Mutating a minibinder against an RNA 2',3'-cyclic phosphodiesterase

A site that mixes charged and greasy side chains poses an awkward problem, because a binder has to cover the nonpolar surface without leaving the neighbouring charges short of water or partners. The site here, on the RNA 2',3'-cyclic phosphodiesterase from Coprothermobacter, had arginines, histidines and acids scattered among phenylalanines and leucines.

Target sequence: MRLFFGIPVSEEVRAFYIETLKPQLEAEFIGKFVETENLHITMLFLGEVEKVDFLNEVKENLKAITHFQVTVGGYGYFGRPPRVLFMDVTRGIDDLTVVHDAICRSMKIRDTRFAPHVTLARIKKSPRDIDAVLELMPHKEFSWLVPSVVLYESKLTSKGPIYTVFEEIRLKAL

Starting binder, a helical design of 79 residues: GYFEIMFRALDAAQSFFARAGYIPDNEDLEEVYVALEAVYEEGDKEALRKVLKKKLDVDDEEFDRLFEKFFEEIEEIMQ

Co-folded model of the target and the binder:
């Protein structure tokens, strides 16, 4: 099984993406845009996993973490030339890092790279002045309360990846 | 065990991308993971090189320097 831990974005973010942001980005960028239902913040990519023996310890360690707010907004890109467009995480990075580190400790692994973001698209062709274009995009922030971390199974199809919930891991209610 | 080796190899691959100014998404990581499996099972260094080169648009000499250092790290992890 190809597994990763993630946090799905809110319905408000999905609505903004499909109704407003994606059409405007598609006018300026050529690439593959993430399916609306797949929008998420990646917490930890695991790769191929045969057994989920780690799951009980992850659940024990995460249940001590109280629900927290996450805010997304603003735009960035990775790559020279730009290859990935993303929406930034502007609040809740410390709480996301606590969750990420708890998962890593529970699994007895070290992950030296944690840069939470919401991938919007993989770019094939970008405008000459990408920063100017991104400045003109709608600038809204969206906040939501994170109730759980999801362990997703990823399956590649001819239409792109399908993420299915393998396990939902509840955090501590407020 | 195999999971820990492959996870460390994937973490090293993420560091390689970061040095080139790129953060891979999950689809990128899945493709790189398959290439790392080919290195582990068959020693297929060229499968890994091709996958990484496709995702980056850096000068061939710069890519080769970065890749050779990265591959030395992969060899140490997979011993």
């Amino acid at each position: 099984m190809r597994l990763f831990f993630g946090i799905p974005v809110s319905e408000e973010v999905r609505a903004f993406y499909i109704e407003t942001l994606k059409p405007q980005l598609e006018a300026e960028f050529i690439g593959k845009f993430v399916e609306t239902e797949n929008l998420h913040i990646t917490m930890l990519f695991l790769g191929e996993v045969e057994k989920v023996d780690f799951l009980n310890e992850v659940k024990e360690n995460l249940k001590a973490i109280t629900h927290f707010q996450v805010t997304v907004g603003g735009y960035g890109y990775f790559g020279r030339p730009p290859r990935v467009l993303f929406m930034d995480v502007t609040r809740g990075i410390d709480d996301l890092t606590v969750v990420h580190d708890a998962i890593c400790r529970s699994m007895k692994i070290r992950d030296t790279r944690f840069a939470p973001h919401v991938t919007l698209a993989r770019i094939k062709k970008s405008p000459r002045d990408i920063d100017a274009v991104l400045e003109l995009m709608p600038h809204k922030e969206f906040s939501w309360l994170v109730p759980s971390v999801v362990l997703y199974e990823s399956k590649l199809t001819s239409k792109g990846p399908i993420y299915t919930v393998f396990e939902e891991i509840r955090l501590k209610a407020l | 065990g195999y999971f820990e080796i492959m996870f460390r190899a994937l973490d090293a691959a993420q560091s390689f991308f970061a040095r080139a100014g790129y953060i891979p998404d999950n689809e990128d990581l899945e493709e790189v993971y398959v290439a790392l499996e080919a290195v582990y099972e068959e020693g297929d260094k060229e499968a890994l090189r091709k996958v990484l080169k496709k995702k980056l648009d850096v000068d061939d000499e710069e890519f080769d320097r970065l890749f050779e250092k990265f591959f030395e790290e992969i060899e140490e992890i997979m011993q």

All structures and binding effects here were inferred by computation, not observed. Each mutant was made from the best design so far, the baseline, and compared with it.

The first mutant was E27->K, in the binder's second helix, where the glutamate lay against target P161 and formed a salt bridge with target R122. The mutation rendered the binder less potent in the prediction and was dropped. The mutant could not be placed reliably, so its contacts were unknown, but a positive charge facing an arginine was a plausible cause.

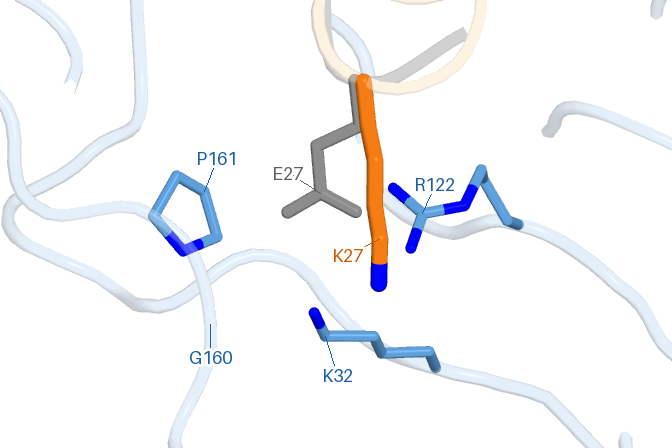
Binder E27->K laid onto the baseline pose, with the old side chain gray, the new one orange, and target K32, R122, G160 and P161 blue. The close-ups each come from a single predicted structure, whose polar contacts are dashed; the text follows the consensus of the predictions, so the two can differ.

K55->I, in the third helix, replaced a lysine that only grazed target R83. After this mutation the binder was predicted to bind tighter, and it became the baseline. The isoleucine rested on R83 and hydrogen-bonded to it through the backbone, while binder Y22 gained a hydrogen bond and binder D28 a salt bridge to the same arginine. Removing a nearby positive charge may have let R83 settle against the binder.

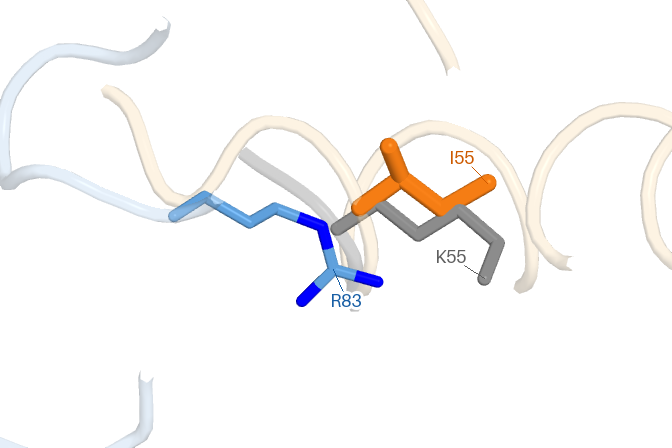
Binder K55->I beside target R83.

Q14->K changed a first-helix glutamine that leaned on target R113. Predicted affinity improved over the baseline, and the mutation was kept. The lysine still lay along R113 and also formed a salt bridge with target D111. Its long chain presumably preserved the packing while delivering a charge to the acid.

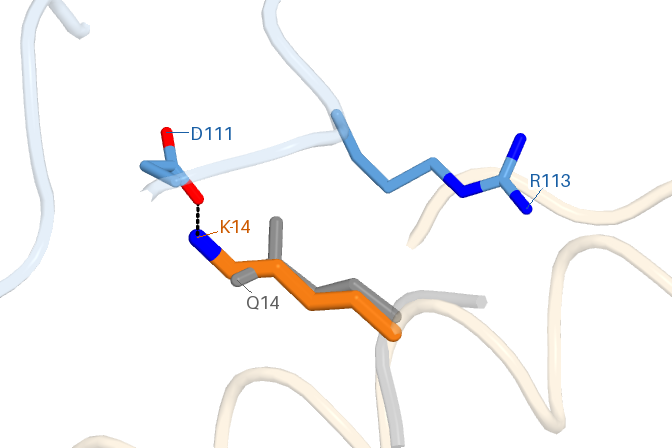
Binder Q14->K with target D111 and R113.

In F3->K + E30->M + K54->Y, the first-helix phenylalanine had nestled among target L46, V49 and M107, the glutamate had touched target L156, and the lysine had brushed target R83. With these mutations included, the binder was expected to fall far below the baseline, and they were discarded. Binder K3 left the hydrophobic patch, M30 lay against target R2 and F45, and Y54 remained marginal. Putting a charge in place of the aromatic ring was the obvious suspect, though this mutant could not apportion the blame.

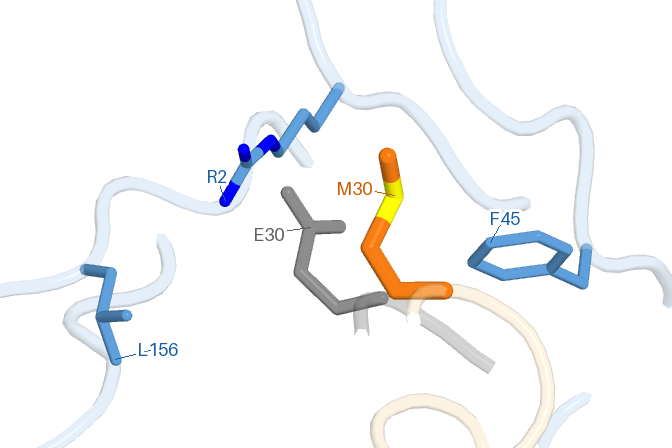
Binder E30->M with target R2, F45 and L156.

S15->D altered a first-helix serine just within reach of target T112 and R113. It left the modelled binder neither more nor less potent and was not retained. The aspartate formed a salt bridge with R113, but binder D11 lost a hydrogen bond to T112, so the changes may have cancelled.

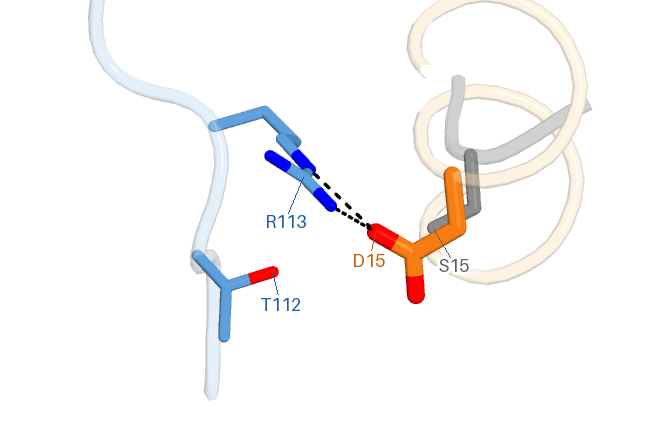
Binder S15->D near target T112 and R113.

I23->V trimmed a residue that sat against target F78, in the loop between the binder's first two helices. Afterwards the binder was expected to bind tighter, so valine entered the baseline. It kept F78 and also met target A115. Perhaps the smaller side chain let the loop seat more closely.

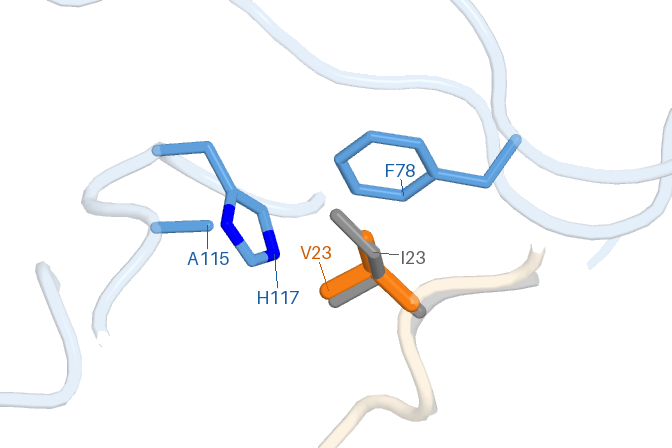
Binder I23->V with target F78, A115 and H117.

Y33->I removed a second-helix tyrosine that covered target R2, G47 and E48 and hydrogen-bonded to the E48 backbone. Computed affinity declined from the baseline, and the tyrosine stayed. Isoleucine touched target F45 and G47 but could not supply that hydrogen bond. Binder N26 also lost its bond to target H40, and binder E37 its salt bridge to target R2, suggesting a disturbance along the helix.

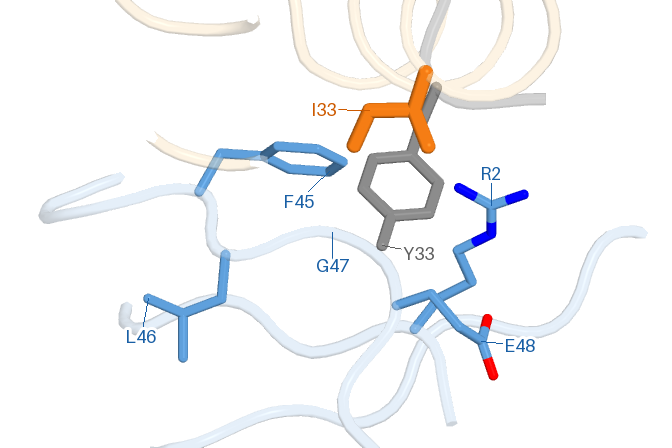
Binder Y33->I with target R2, F45, G47 and E48.

L10->Y + D11->L + E27->D + Y33->L spanned two helices. Binder L10 had touched target F45, and D11 had hydrogen-bonded to target T112 while sitting near the like charge of target D111. Binder E27 had lain against target R122 and P161, and Y33 had held the target E48 backbone. Carrying this set, the binder was predicted to underperform the baseline badly, and none of it was kept. Y10 still met F45, but L11 traded its hydrogen bonds for contact with target I109, D27 no longer reached P161, and L33 touched only F45. The lost polar anchors probably contributed.

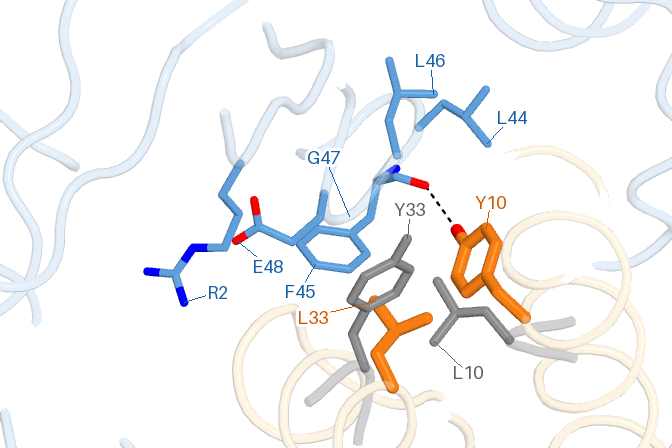
Binder Y33->L and L10->Y with target R2, L44, F45, L46, G47 and E48.

D28->W replaced a second-helix aspartate that paired with target R83 and R122. It rendered the binder far less potent by prediction and was rejected. Tryptophan lay against both arginines, but the salt bridges were gone and binder I55 lost its packing with R83. A bulky ring was apparently a poor substitute for a compact negative charge.

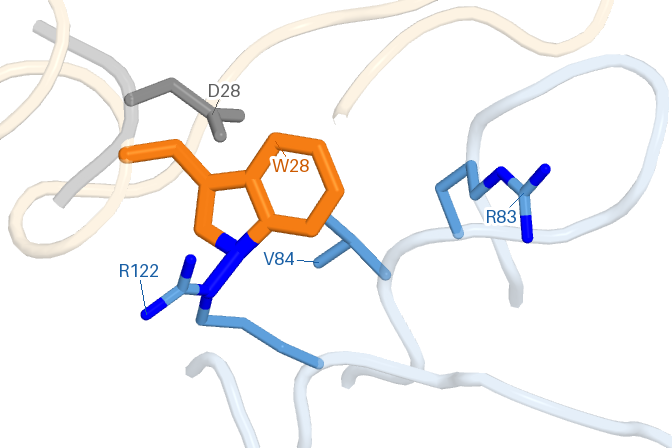
Binder D28->W with target R83, V84 and R122.

F3->I changed only the phenylalanine lodged against target L46, V49 and M107. After this mutation the binder was predicted to bind much more loosely, so the baseline stood. Isoleucine found no lasting contact, and binder F7 shifted from target L44 toward M107. Hydrophobicity alone seemed insufficient without the reach and breadth of the ring.

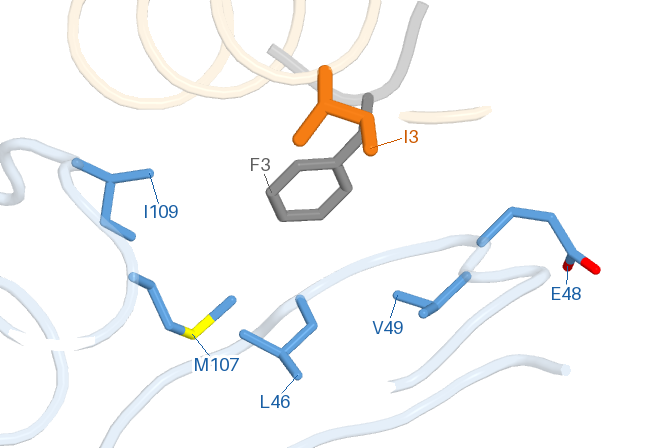
Binder F3->I with target L46, V49, M107 and I109.

F3->M + E30->H + D57->Y changed that phenylalanine again, along with a loop aspartate resting on target P81 and a glutamate that now touched target F45 and L156, paired with R2 and hydrogen-bonded to S154. Modelled affinity showed no real departure from the baseline, and the set was left behind. Binder M3 skimmed the hydrophobic patch, H30 kept only R2, and Y57 lay against target P81 and R83. The tyrosine might have offset losses elsewhere, but the contacts did not readily explain the tie.

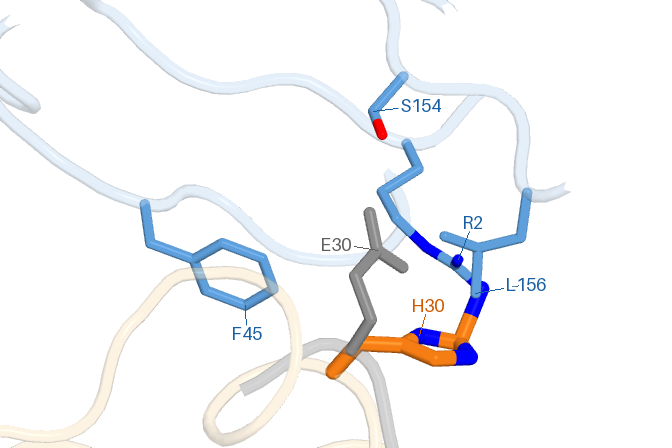
Binder E30->H with target R2, F45, S154 and L156.

E4->Y + D11->Q + A18->Y ran along the first helix. The glutamate had no stable partner, the aspartate bonded to target T112 beside target D111, and the alanine touched target R113. With all three included, the binder was expected to outbind the baseline, and it took its place. Binder Y4 reached target I109 and the M107 backbone, Q11 kept the T112 hydrogen bonds without the charge repulsion, and Y18 covered T112 and R113. Any of these could have helped, and none was tested alone.

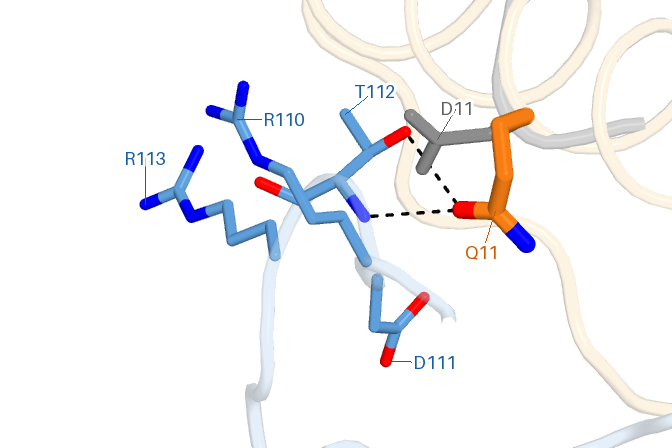
Binder D11->Q with target R110, D111, T112 and R113.

L29->M exchanged a second-helix leucine that leaned on target F45. The modelled binder was neither more nor less potent, and leucine was retained. Methionine met the same ring, and although some first-helix contacts shuffled, either nonpolar chain seemed adequate.

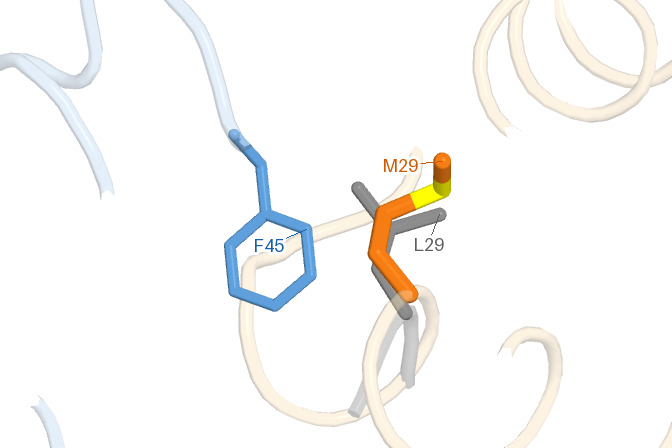
Binder L29->M beside target F45.

In L10->N + V23->Q + N26->L + Y33->H, the leucine had touched target F45 and the valine target F78, while the asparagine had hydrogen-bonded to target H40 and T42 and the tyrosine to the target E48 backbone. After these mutations the binder was predicted to bind tighter, and all four were carried forward. Binder N10 stayed on F45, and Q23 kept F78 while adding a hydrogen bond to target R113. Binder L26 exchanged polar bonds for the rings of target F4, F45 and Y163. Binder H33 preserved the backbone bond that isoleucine and leucine had lost. Burying leucine among aromatics was an attractive explanation, but the gain belonged to the set.

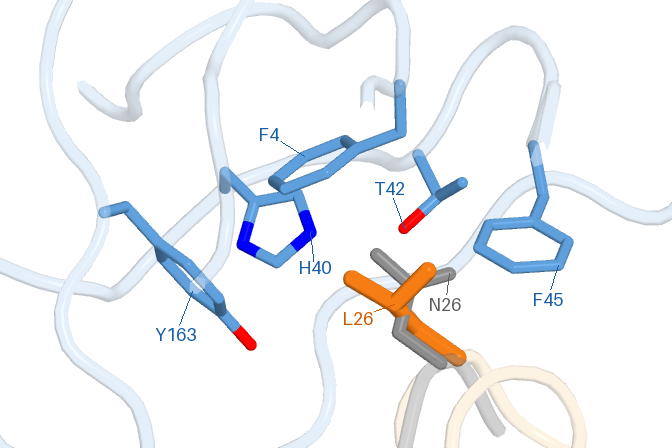
Binder N26->L with target F4, H40, T42, F45 and Y163.

Y22->E replaced a loop tyrosine that lay across target F78, G79 and R83 and hydrogen-bonded to the arginine. Predicted affinity stayed about level with the baseline, and the mutation was not adopted. The glutamate formed a salt bridge with R83, and the backbone of binder Q23 gained a bond to it, plausibly compensating for the lost packing.

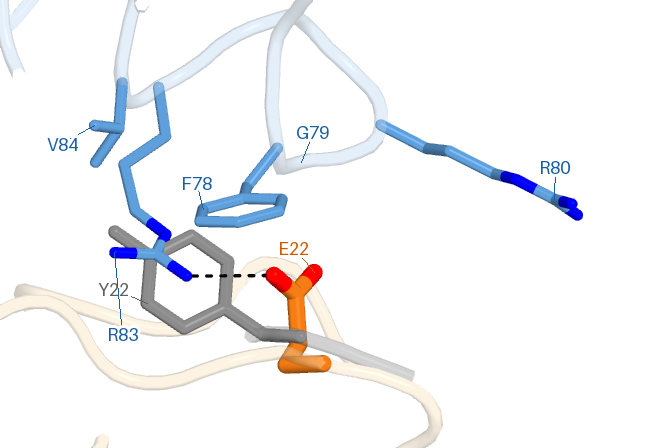
Binder Y22->E with target F78, G79, R80, R83 and V84.

D28->V again removed the aspartate linking target R83 and R122. As long as valine was present, the binder was expected to underperform the baseline, so the aspartate stayed. Valine hardly reached R122, and new salt bridges from binder E31 to R122 and binder D57 to R83 apparently did not make up the difference. With both a small and a large neutral residue faring worse, the missing charge was the likely common cause.

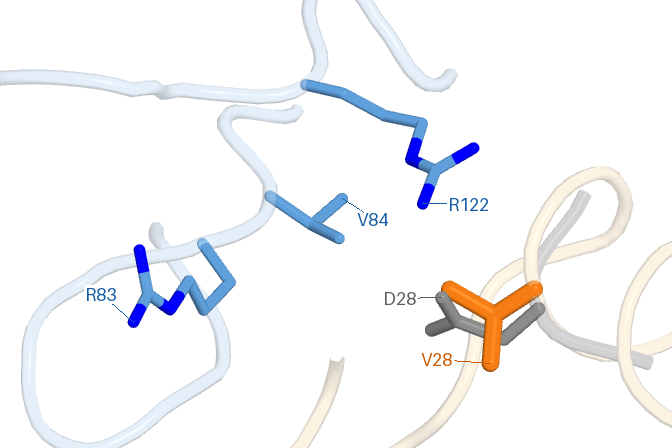
Binder D28->V with target R83, V84 and R122.

E37->G removed a second-helix glutamate lying near the like charge of target E48. The binder was expected to bind about as before, and the baseline was unchanged. Glycine made no persistent contact. The repulsion may have been mild, or its relief offset by glycine's poor fit to a helix.

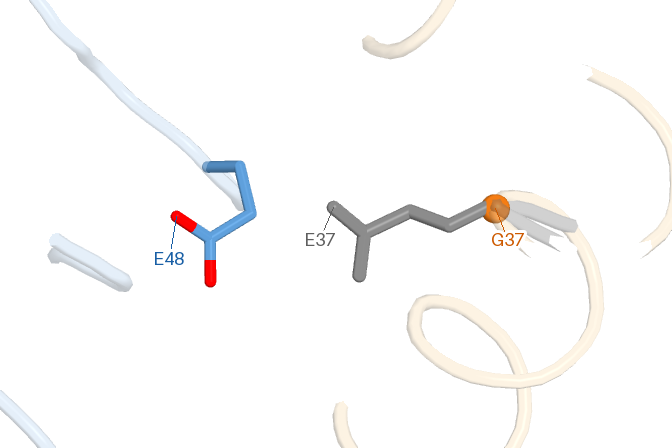
Binder E37->G near target E48.

D57->G removed the loop side chain resting on target P81. It left the predicted potency essentially the same and was not taken up. Glycine lost P81 and only brushed target R83, suggesting that the proline contact contributed little.

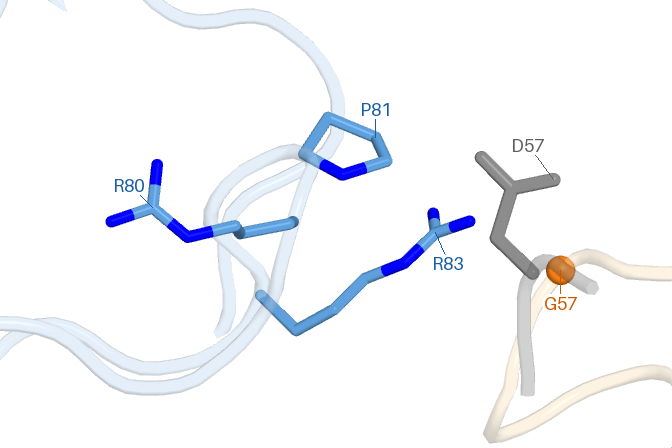
Binder D57->G with target R80, P81 and R83.

The best design overall carried E4->Y + L10->N + D11->Q + Q14->K + A18->Y + I23->Q + N26->L + Y33->H + K55->I, with position 23 having passed through valine. It was predicted to bind far better than the start, and its interface was modelled with confidence, although binder Y4 no longer figured among the contacts.

Final sequence: GYFYIMFRANQAAKSFFYRAGYQPDLEDLEEVHVALEAVYEEGDKEALRKVLKKILDVDDEEFDRLFEKFFEEIEEIMQ

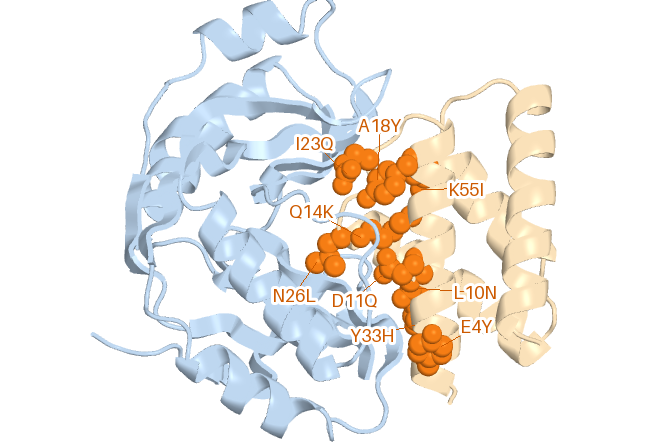
The final complex, with the target pale blue, the binder pale orange, and side chains that differ from the start as orange spheres.

Taken together, the predictions favored nonpolar anchors surrounded by well-matched polar groups. On the first helix, that meant phenylalanine at binder position 3 for target L46, V49 and M107, with binder F7 alongside, and lysine at 14 for target D111. Around target R83 and R122, they favored glutamate at binder position 27, aspartate at 28 and isoleucine at 55. Position 33 did best with a ring able to hydrogen-bond to the target E48 backbone. Glutamines at 11 and 23, tyrosine at 18 and leucine at 26 suited their surroundings, but were supported only as members of groups. Positions 15, 22, 29, 37 and 57 tolerated the substitutions tried, and a new salt bridge did not guarantee a predicted gain. The changes to avoid, by these predictions, were lysine at 27 or 55 beside the target arginines, a neutral residue at 28, an aliphatic one at 33, and a short branched side chain, or probably a charged one, at 3.